# Fitting a helical minibinder to a nonpolar site on UbiT

This site on the ubiquinone biosynthesis accessory factor UbiT is rich in leucine, proline, alanine and aromatic residues, with few side chains able to form hydrogen bonds or salt bridges. The chemical problem was to cover an oily surface in a defined orientation, with little polar chemistry to guide the fit.

Target sequence: MTFTGMLFPLLRRLPEAPPGQALALALNLVRQRLWPDEDFGWLQARRIRFEVADLGRGVTVGFAGGRFRGEAPPADVTFAASFADYWAIARRDADPDTLFFQRRLTISGDTELGLQLKNLLDATDWAPLLALLPAPLRPAAV

Starting binder, 65 residues in three helices: SILARIFFRAYGIWYRFYEKNKDGDDEKIEQKALVFFLVAVIAAMSGDEKVAEEYTEKLLEVYNQ

Backbone model:
């Protein structure tokens, strides 16, 4: 039986704020490596939600005061994809633009803001982040 | 399941870090605690029990220091 089939009913009860804070801290940690020329002015005072579609739960982050922070919904824009599709994007097994075209990555809310963010992610070199993972989790790992 | 148990344990330890810093006030969360939590969660959701357990233990060690 799959991890998702057994865990997801229980995960739906957990608060979203702790993992949301973790994502915001991770973004602050890696942003200079990933986006050295980006000041994120276009995100100022905006909230972005990343929803795990097979779970129906997600995390929300915002950008204010020059840094990412965990936030509560509602968000200005919501991305939705399965966990497997998010992970495939991160491992470079799929790209966000392809998944968006296939309706596997969806954008709702402020679509213009969402497309701007998707274009940033499409252009991102994820290699610096992937190098932080232990070997079994890296794309070339077994 | 073992993966679910590991995930909830890692989440619980991270929740304690979150509680200490949810107002953004007087304690920094160490970068290694963040990395250990993220690796543990990603591994658990990917089905890698060995990595998930290893990094949950690393997270606990940081919390107890």

Nothing was measured experimentally; all structures and outcomes came from computational prediction. Each candidate carried substitutions in the working design, the best binder up to that point, and was compared with it.

## 1. Tyr18→Phe

Tyr18→Phe was predicted to be tolerated, and the working design stayed as it was. Either ring, projecting from helix 1, lay against target Ala17, Pro18 and Gln21, suggesting that the tyrosine hydroxyl contributed little.

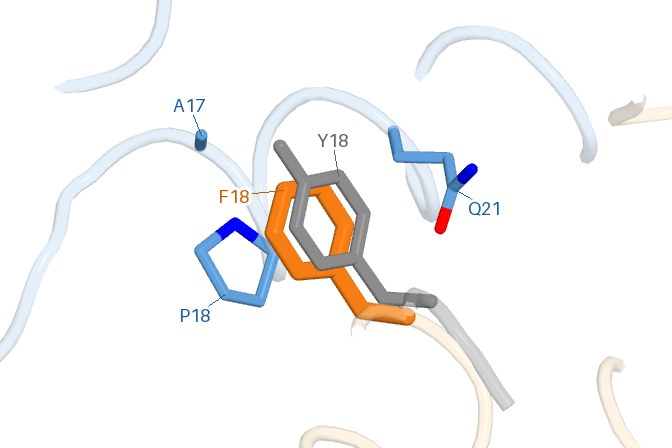
Tyr18→Phe beside target Ala17, Pro18 and Gln21, with the old side chain gray, the new one orange and target residues blue. Only one of the repeated predictions is pictured each time, with dashes for its possible hydrogen bonds; the text goes by what most predictions agree on, which may be fewer bonds.

## 2. Trp14→Tyr

With Trp14→Tyr, computed binding went down sharply. The helix 1 tryptophan had hydrogen-bonded to the backbone of target Pro18 while covering that residue, Ala22 and Leu25. The candidate could not be placed reliably, perhaps because tyrosine cannot reproduce the indole's combination of breadth and donor geometry. Tryptophan was retained.

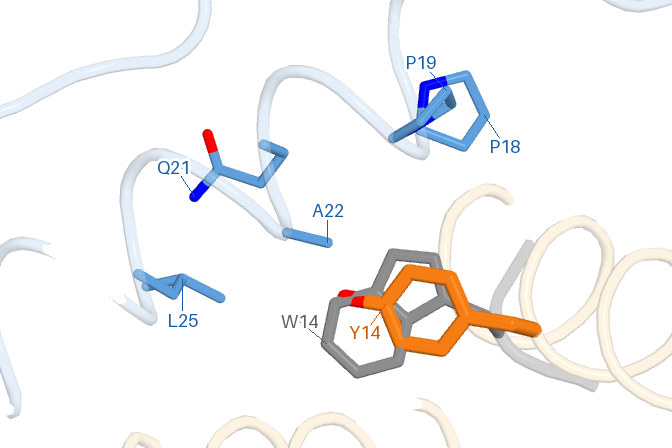
Trp14→Tyr among target Pro18, Ala22 and Leu25.

## 3. Phe8→Arg

Phe8→Arg left computed binding about level and was not adopted. In helix 1, phenylalanine had touched target Leu10 and Leu14, whereas arginine met only Leu10. Its methylene groups may have replaced enough of the ring's nonpolar surface.

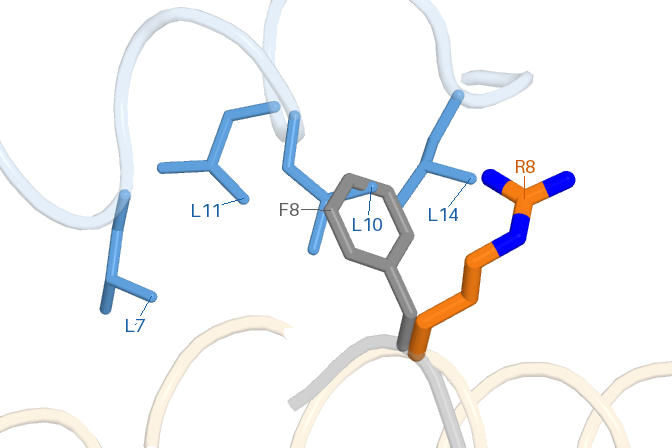
Phe8→Arg near target Leu7, Leu10, Leu11 and Leu14.

## 4. Ile29→Thr/Ala43→Phe

The helix 2 pair Ile29→Thr/Ala43→Phe was computed to be unfavorable and was dropped. Position 29 lost only marginal contact, but Phe43 met target Pro134 where alanine had met Leu137. The binder shifted, separating its Phe37, Val39 and Val51 from their target partners. Crowding by the new ring was a plausible cause, although neither substitution was tested alone.

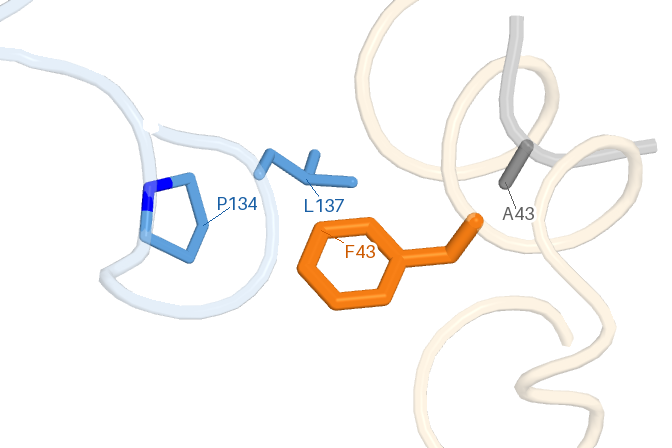
Ala43→Phe beside target Pro134 and Leu137.

## 5. Tyr55→Arg

Tyr55→Arg was predicted to be severely damaging. The helix 3 tyrosine had rested against target Pro134, and its replacement left no dependable model of the complex. Aromatic faces pair well with proline rings, an interaction that flexible, charged arginine probably could not supply. Tyrosine stayed.

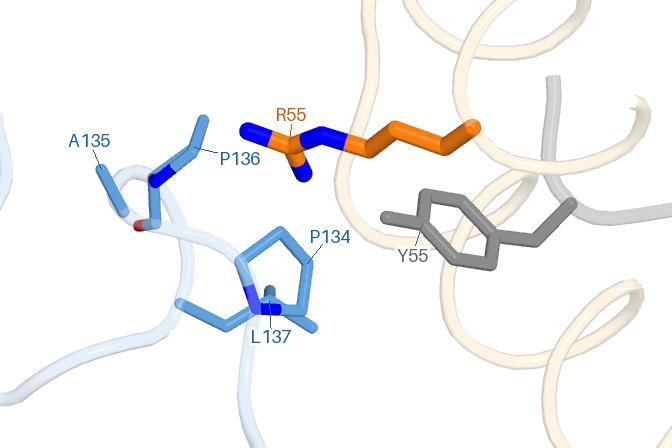
Tyr55→Arg, overlaid on the earlier pose, near target Pro134, Pro136 and Leu137.

## 6. Ser46→Leu

Ser46→Leu was predicted to boost binding and entered the working design. Serine in helix 2 had only grazed target Phe83 and Trp87; leucine settled against both. The gain probably came from covering these aromatic rings with a longer, nonpolar side chain.

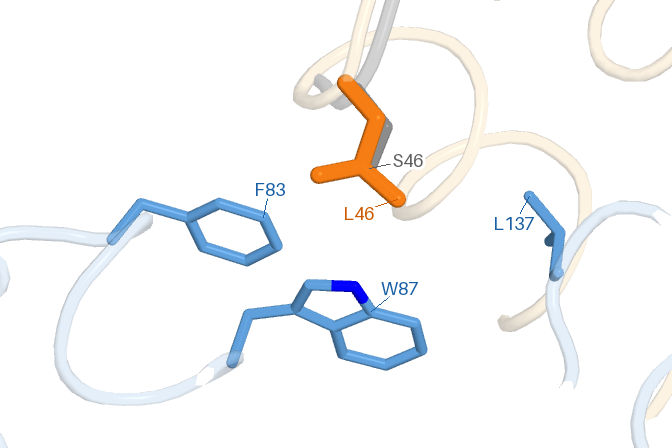
Ser46→Leu beside target Phe83, Trp87 and Leu137.

## 7. Phe37→Glu/Tyr55→Arg

Phe37→Glu/Tyr55→Arg gave a far poorer predicted binder and was discarded. Charges replaced the rings that had covered target Ala22 and Pro134, respectively, and the binding arrangement became uncertain. Because Arg55 alone had already been very unfavorable, the cost of Glu37 in helix 2 could not be judged.

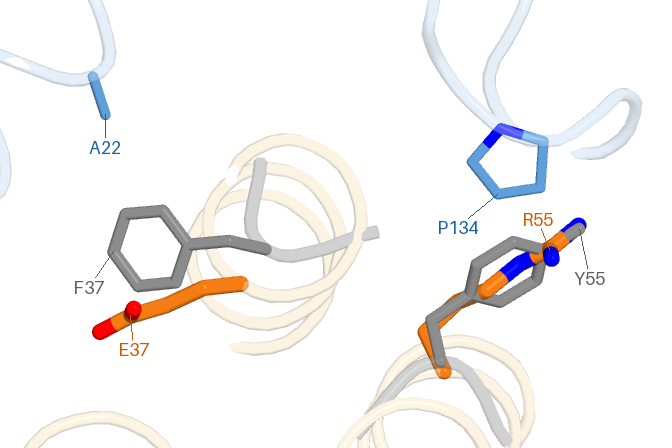
Phe37→Glu/Tyr55→Arg with target Ala22 and Pro134.

## 8. Tyr18→Ile/Phe37→Tyr

After Tyr18→Ile/Phe37→Tyr, computed binding went down steeply, and neither substitution was kept. Binder Tyr18 had covered target Ala17, Pro18 and Gln21, while binder Phe37 had met target Ala22. Losing a flat ring or burying a new hydroxyl might have been responsible, but no trustworthy complex emerged to distinguish them.

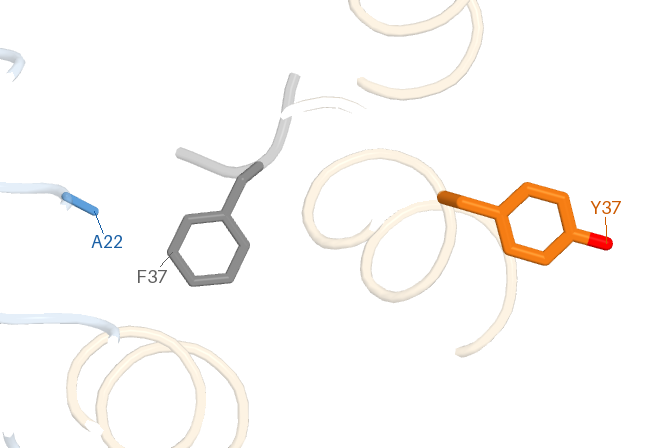
Phe37→Tyr, superimposed on the earlier pose, beside target Ala22.

## 9. Leu46→Ile/Tyr55→Phe

Leu46→Ile/Tyr55→Phe was computed to be strongly unfavorable and was set aside. One substitution moved a branch point beside target Phe83 and Trp87; the other removed a hydroxyl from the ring on target Pro134. The candidate had no reliable placement, and the earlier contacts did not explain so large a penalty for such conservative changes.

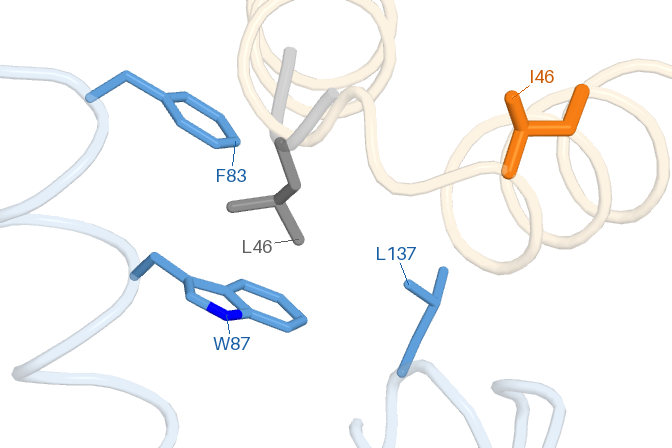
Leu46→Ile, overlaid on the earlier pose, near target Phe83, Trp87 and Leu137.

## 10. Leu34→Ala

Leu34→Ala was predicted to be advantageous and was carried forward. Alanine in helix 2 still touched target Ala22 and Leu25 but no longer reached Ala26. Meanwhile, binder Gln31, Phe37 and Leu38 gained contacts with target Leu25, Pro19 and Ala22, respectively. Trimming one side chain apparently let its neighbors approach the target helix more closely.

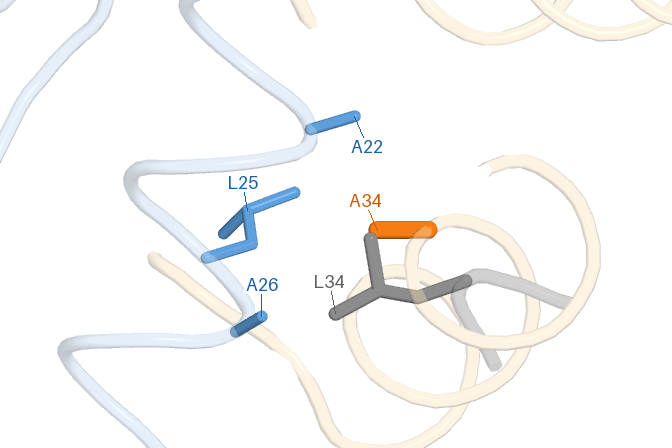
Leu34→Ala facing target Ala22, Leu25 and Ala26.

## 11. Ala43→Val/Leu46→Met

Ala43→Val/Leu46→Met was predicted to diminish binding greatly and was rejected. The original helix 2 residues had met target Leu137 and the Phe83/Trp87 pair, respectively; their replacements yielded no convincing complex. Valine's added bulk or methionine's flexibility could have spoiled the fit, but their effects were not separated.

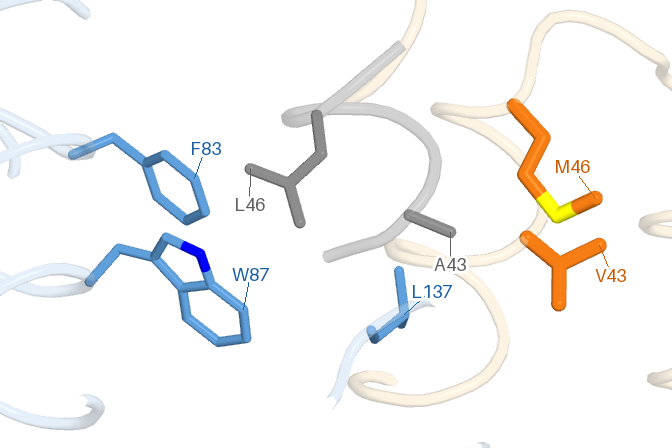
Ala43→Val/Leu46→Met, mapped onto the earlier pose, with target Phe83, Trp87 and Leu137.

## 12. Gly24→Glu/Phe37→Trp

Gly24→Glu/Phe37→Trp made a poorer predicted binder and was not kept. Trp37 preserved the contacts with target Pro19 and Ala22, but others disappeared, including that between binder Leu46 and target Phe83. Position 24 had no persistent target partner before or after. The larger ring may have disturbed the seating, or the loop may have needed glycine's flexibility.

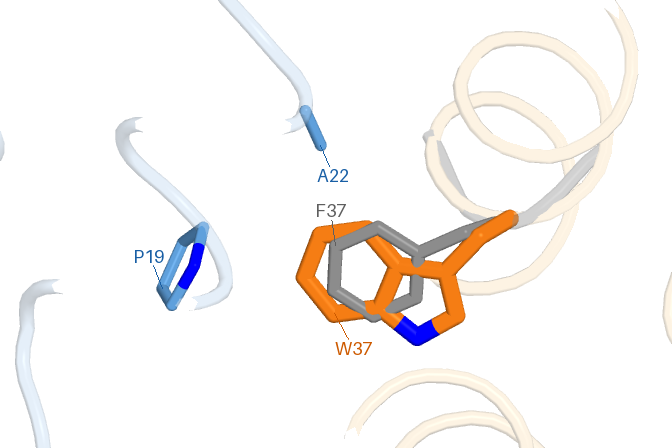
Phe37→Trp beside target Pro19 and Ala22.

## 13. Leu3→Gln/Ala4→Leu

Leu3→Gln/Ala4→Leu was computed to be neutral, leaving the working design unchanged. Both helix 1 positions still touched target Phe3, and Leu4 also reached target Leu7 and Leu10, while binder Phe8 lost target Leu11. Extra contact at this end brought no evident net benefit.

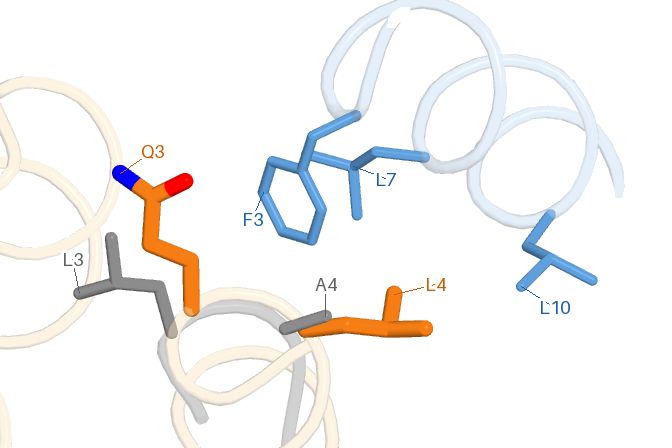
Leu3→Gln/Ala4→Leu near target Phe3, Leu7 and Leu10.

## 14. Lys28→Gly

Lys28→Gly was predicted to be tolerated but was not adopted. Neither residue engaged the target consistently. Glycine often destabilizes helices, yet no such cost to helix 2 was apparent in the outcome.

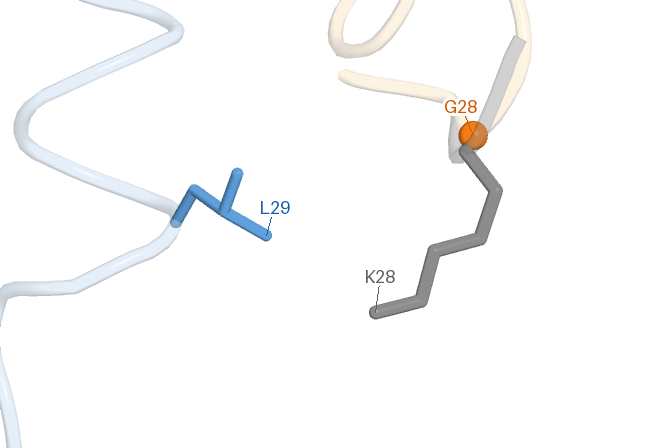
Lys28→Gly shown with target Leu29.

## 15. Glu30→Lys/Val39→Thr

With Glu30→Lys/Val39→Thr, computed binding went up, and both helix 2 substitutions joined the working design. Lysine lay against target Leu25, as glutamate had, despite the reversed charge. Threonine, shaped like valine but more polar, kept target Pro134 and lost Leu133. These contacts did not explain the gain or show which substitution supplied it.

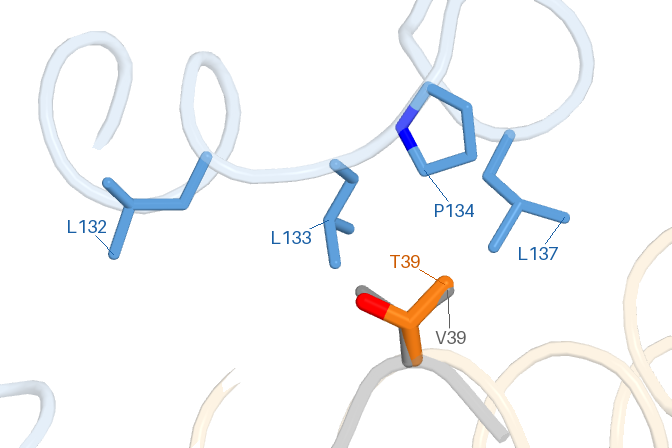
Val39→Thr near target Leu132, Leu133, Pro134 and Leu137.

## 16. Phe7→Leu/Asp25→Gly

Phe7→Leu/Asp25→Gly was computed to be favorable and was retained. In helix 1, phenylalanine had touched target Phe3, Leu7 and Leu11, whereas leucine made no lasting contact; loop position 25 made none in either form. Binder Tyr18 regained target Ala17, while binder Tyr15 lost target Pro15. Relief of crowding or an easier loop turn was possible, but the contacts established neither.

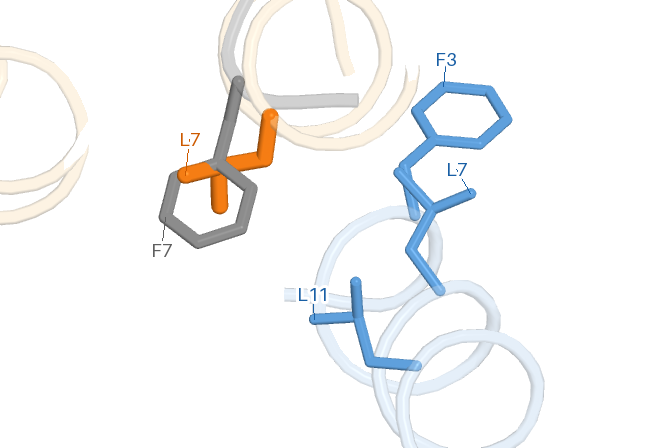
Phe7→Leu beside target Phe3, Leu7 and Leu11.

## 17. Ala4→Met/Phe8→Leu

Ala4→Met/Phe8→Leu left predicted binding essentially unchanged and was not carried forward. Met4 added target Leu10 to the existing Leu7 contact, whereas Leu8 gave up most of the ring's coverage of target Leu10, Leu11 and Leu14. These and other exchanges along helix 1 may have offset one another.

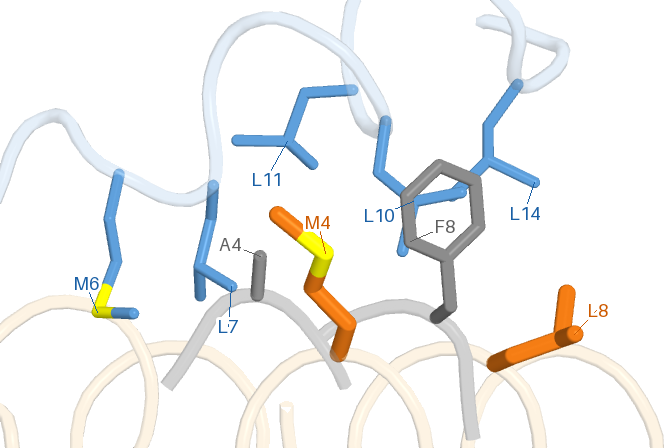
Ala4→Met/Phe8→Leu among target Leu7, Leu10, Leu11 and Leu14.

## 18. Val35→Phe/Thr39→Gly

Val35→Phe/Thr39→Gly was predicted to be highly damaging and was discarded. Phe35 kept target Leu132 and added Leu133, but Gly39 lost target Pro134 and only brushed Leu137. Binder Tyr11 also lost its hydrogen bond to the backbone of target Pro15. Redistributing bulk along helix 2 may thus have disturbed the fit of helix 1.

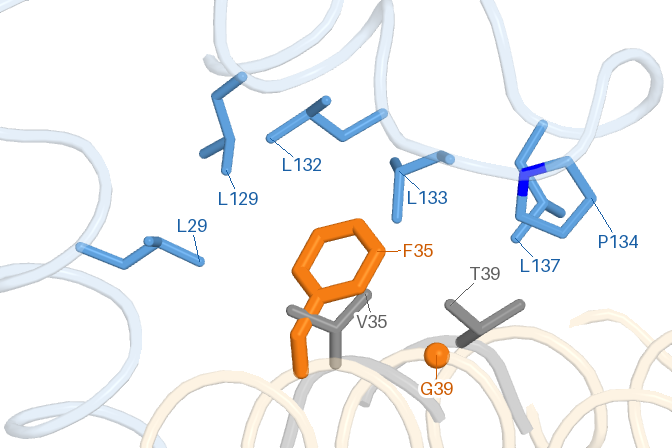
Val35→Phe/Thr39→Gly near target Leu132, Leu133, Pro134 and Leu137.

## What the target favored

Candidate 16 was the best overall and a far better predicted binder than the start. It carried Phe7→Leu/Asp25→Gly/Glu30→Lys/Leu34→Ala/Val39→Thr/Ser46→Leu, and its interface was modelled with confidence.

Final sequence: SILARILFRAYGIWYRFYEKNKDGGDEKIKQKAAVFFLTAVIAAMLGDEKVAEEYTEKLLEVYNQ

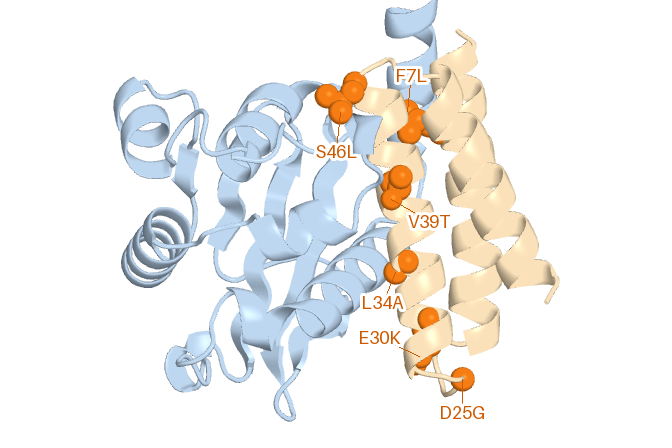
The final complex, with the target pale blue, the binder pale orange and side chains that differ from the start as orange spheres.

The predictions favored aromatic side chains against the target's prolines. Binder Trp14 at target Pro18 and binder Tyr55 at target Pro134 had the clearest support, since a single substitution at either was very costly. Binder Tyr11 and Trp14 supplied hydrogen bonds to the target backbone, position 18 accepted tyrosine or phenylalanine, and position 8 tolerated even arginine.

Along helix 2, the predictions favored matching size to space: leucine at 46 to reach target Phe83 and Trp87, but alanine at 34, facing target Ala22 and Leu25. Binder Phe37 and Ala43 were best preserved, although their replacements were tested only in pairs. Leu7, Gly25, Lys30 and Thr39 likewise had support only in pairs.

The computed outcomes argued against shrinking binder Trp14 or replacing Tyr55 with arginine and, less certainly, against enlarging Ala43, reshaping Leu46 or combining a large ring at 35 with glycine at 39. Overall, they favored a close nonpolar fit over simply adding hydrophobic bulk.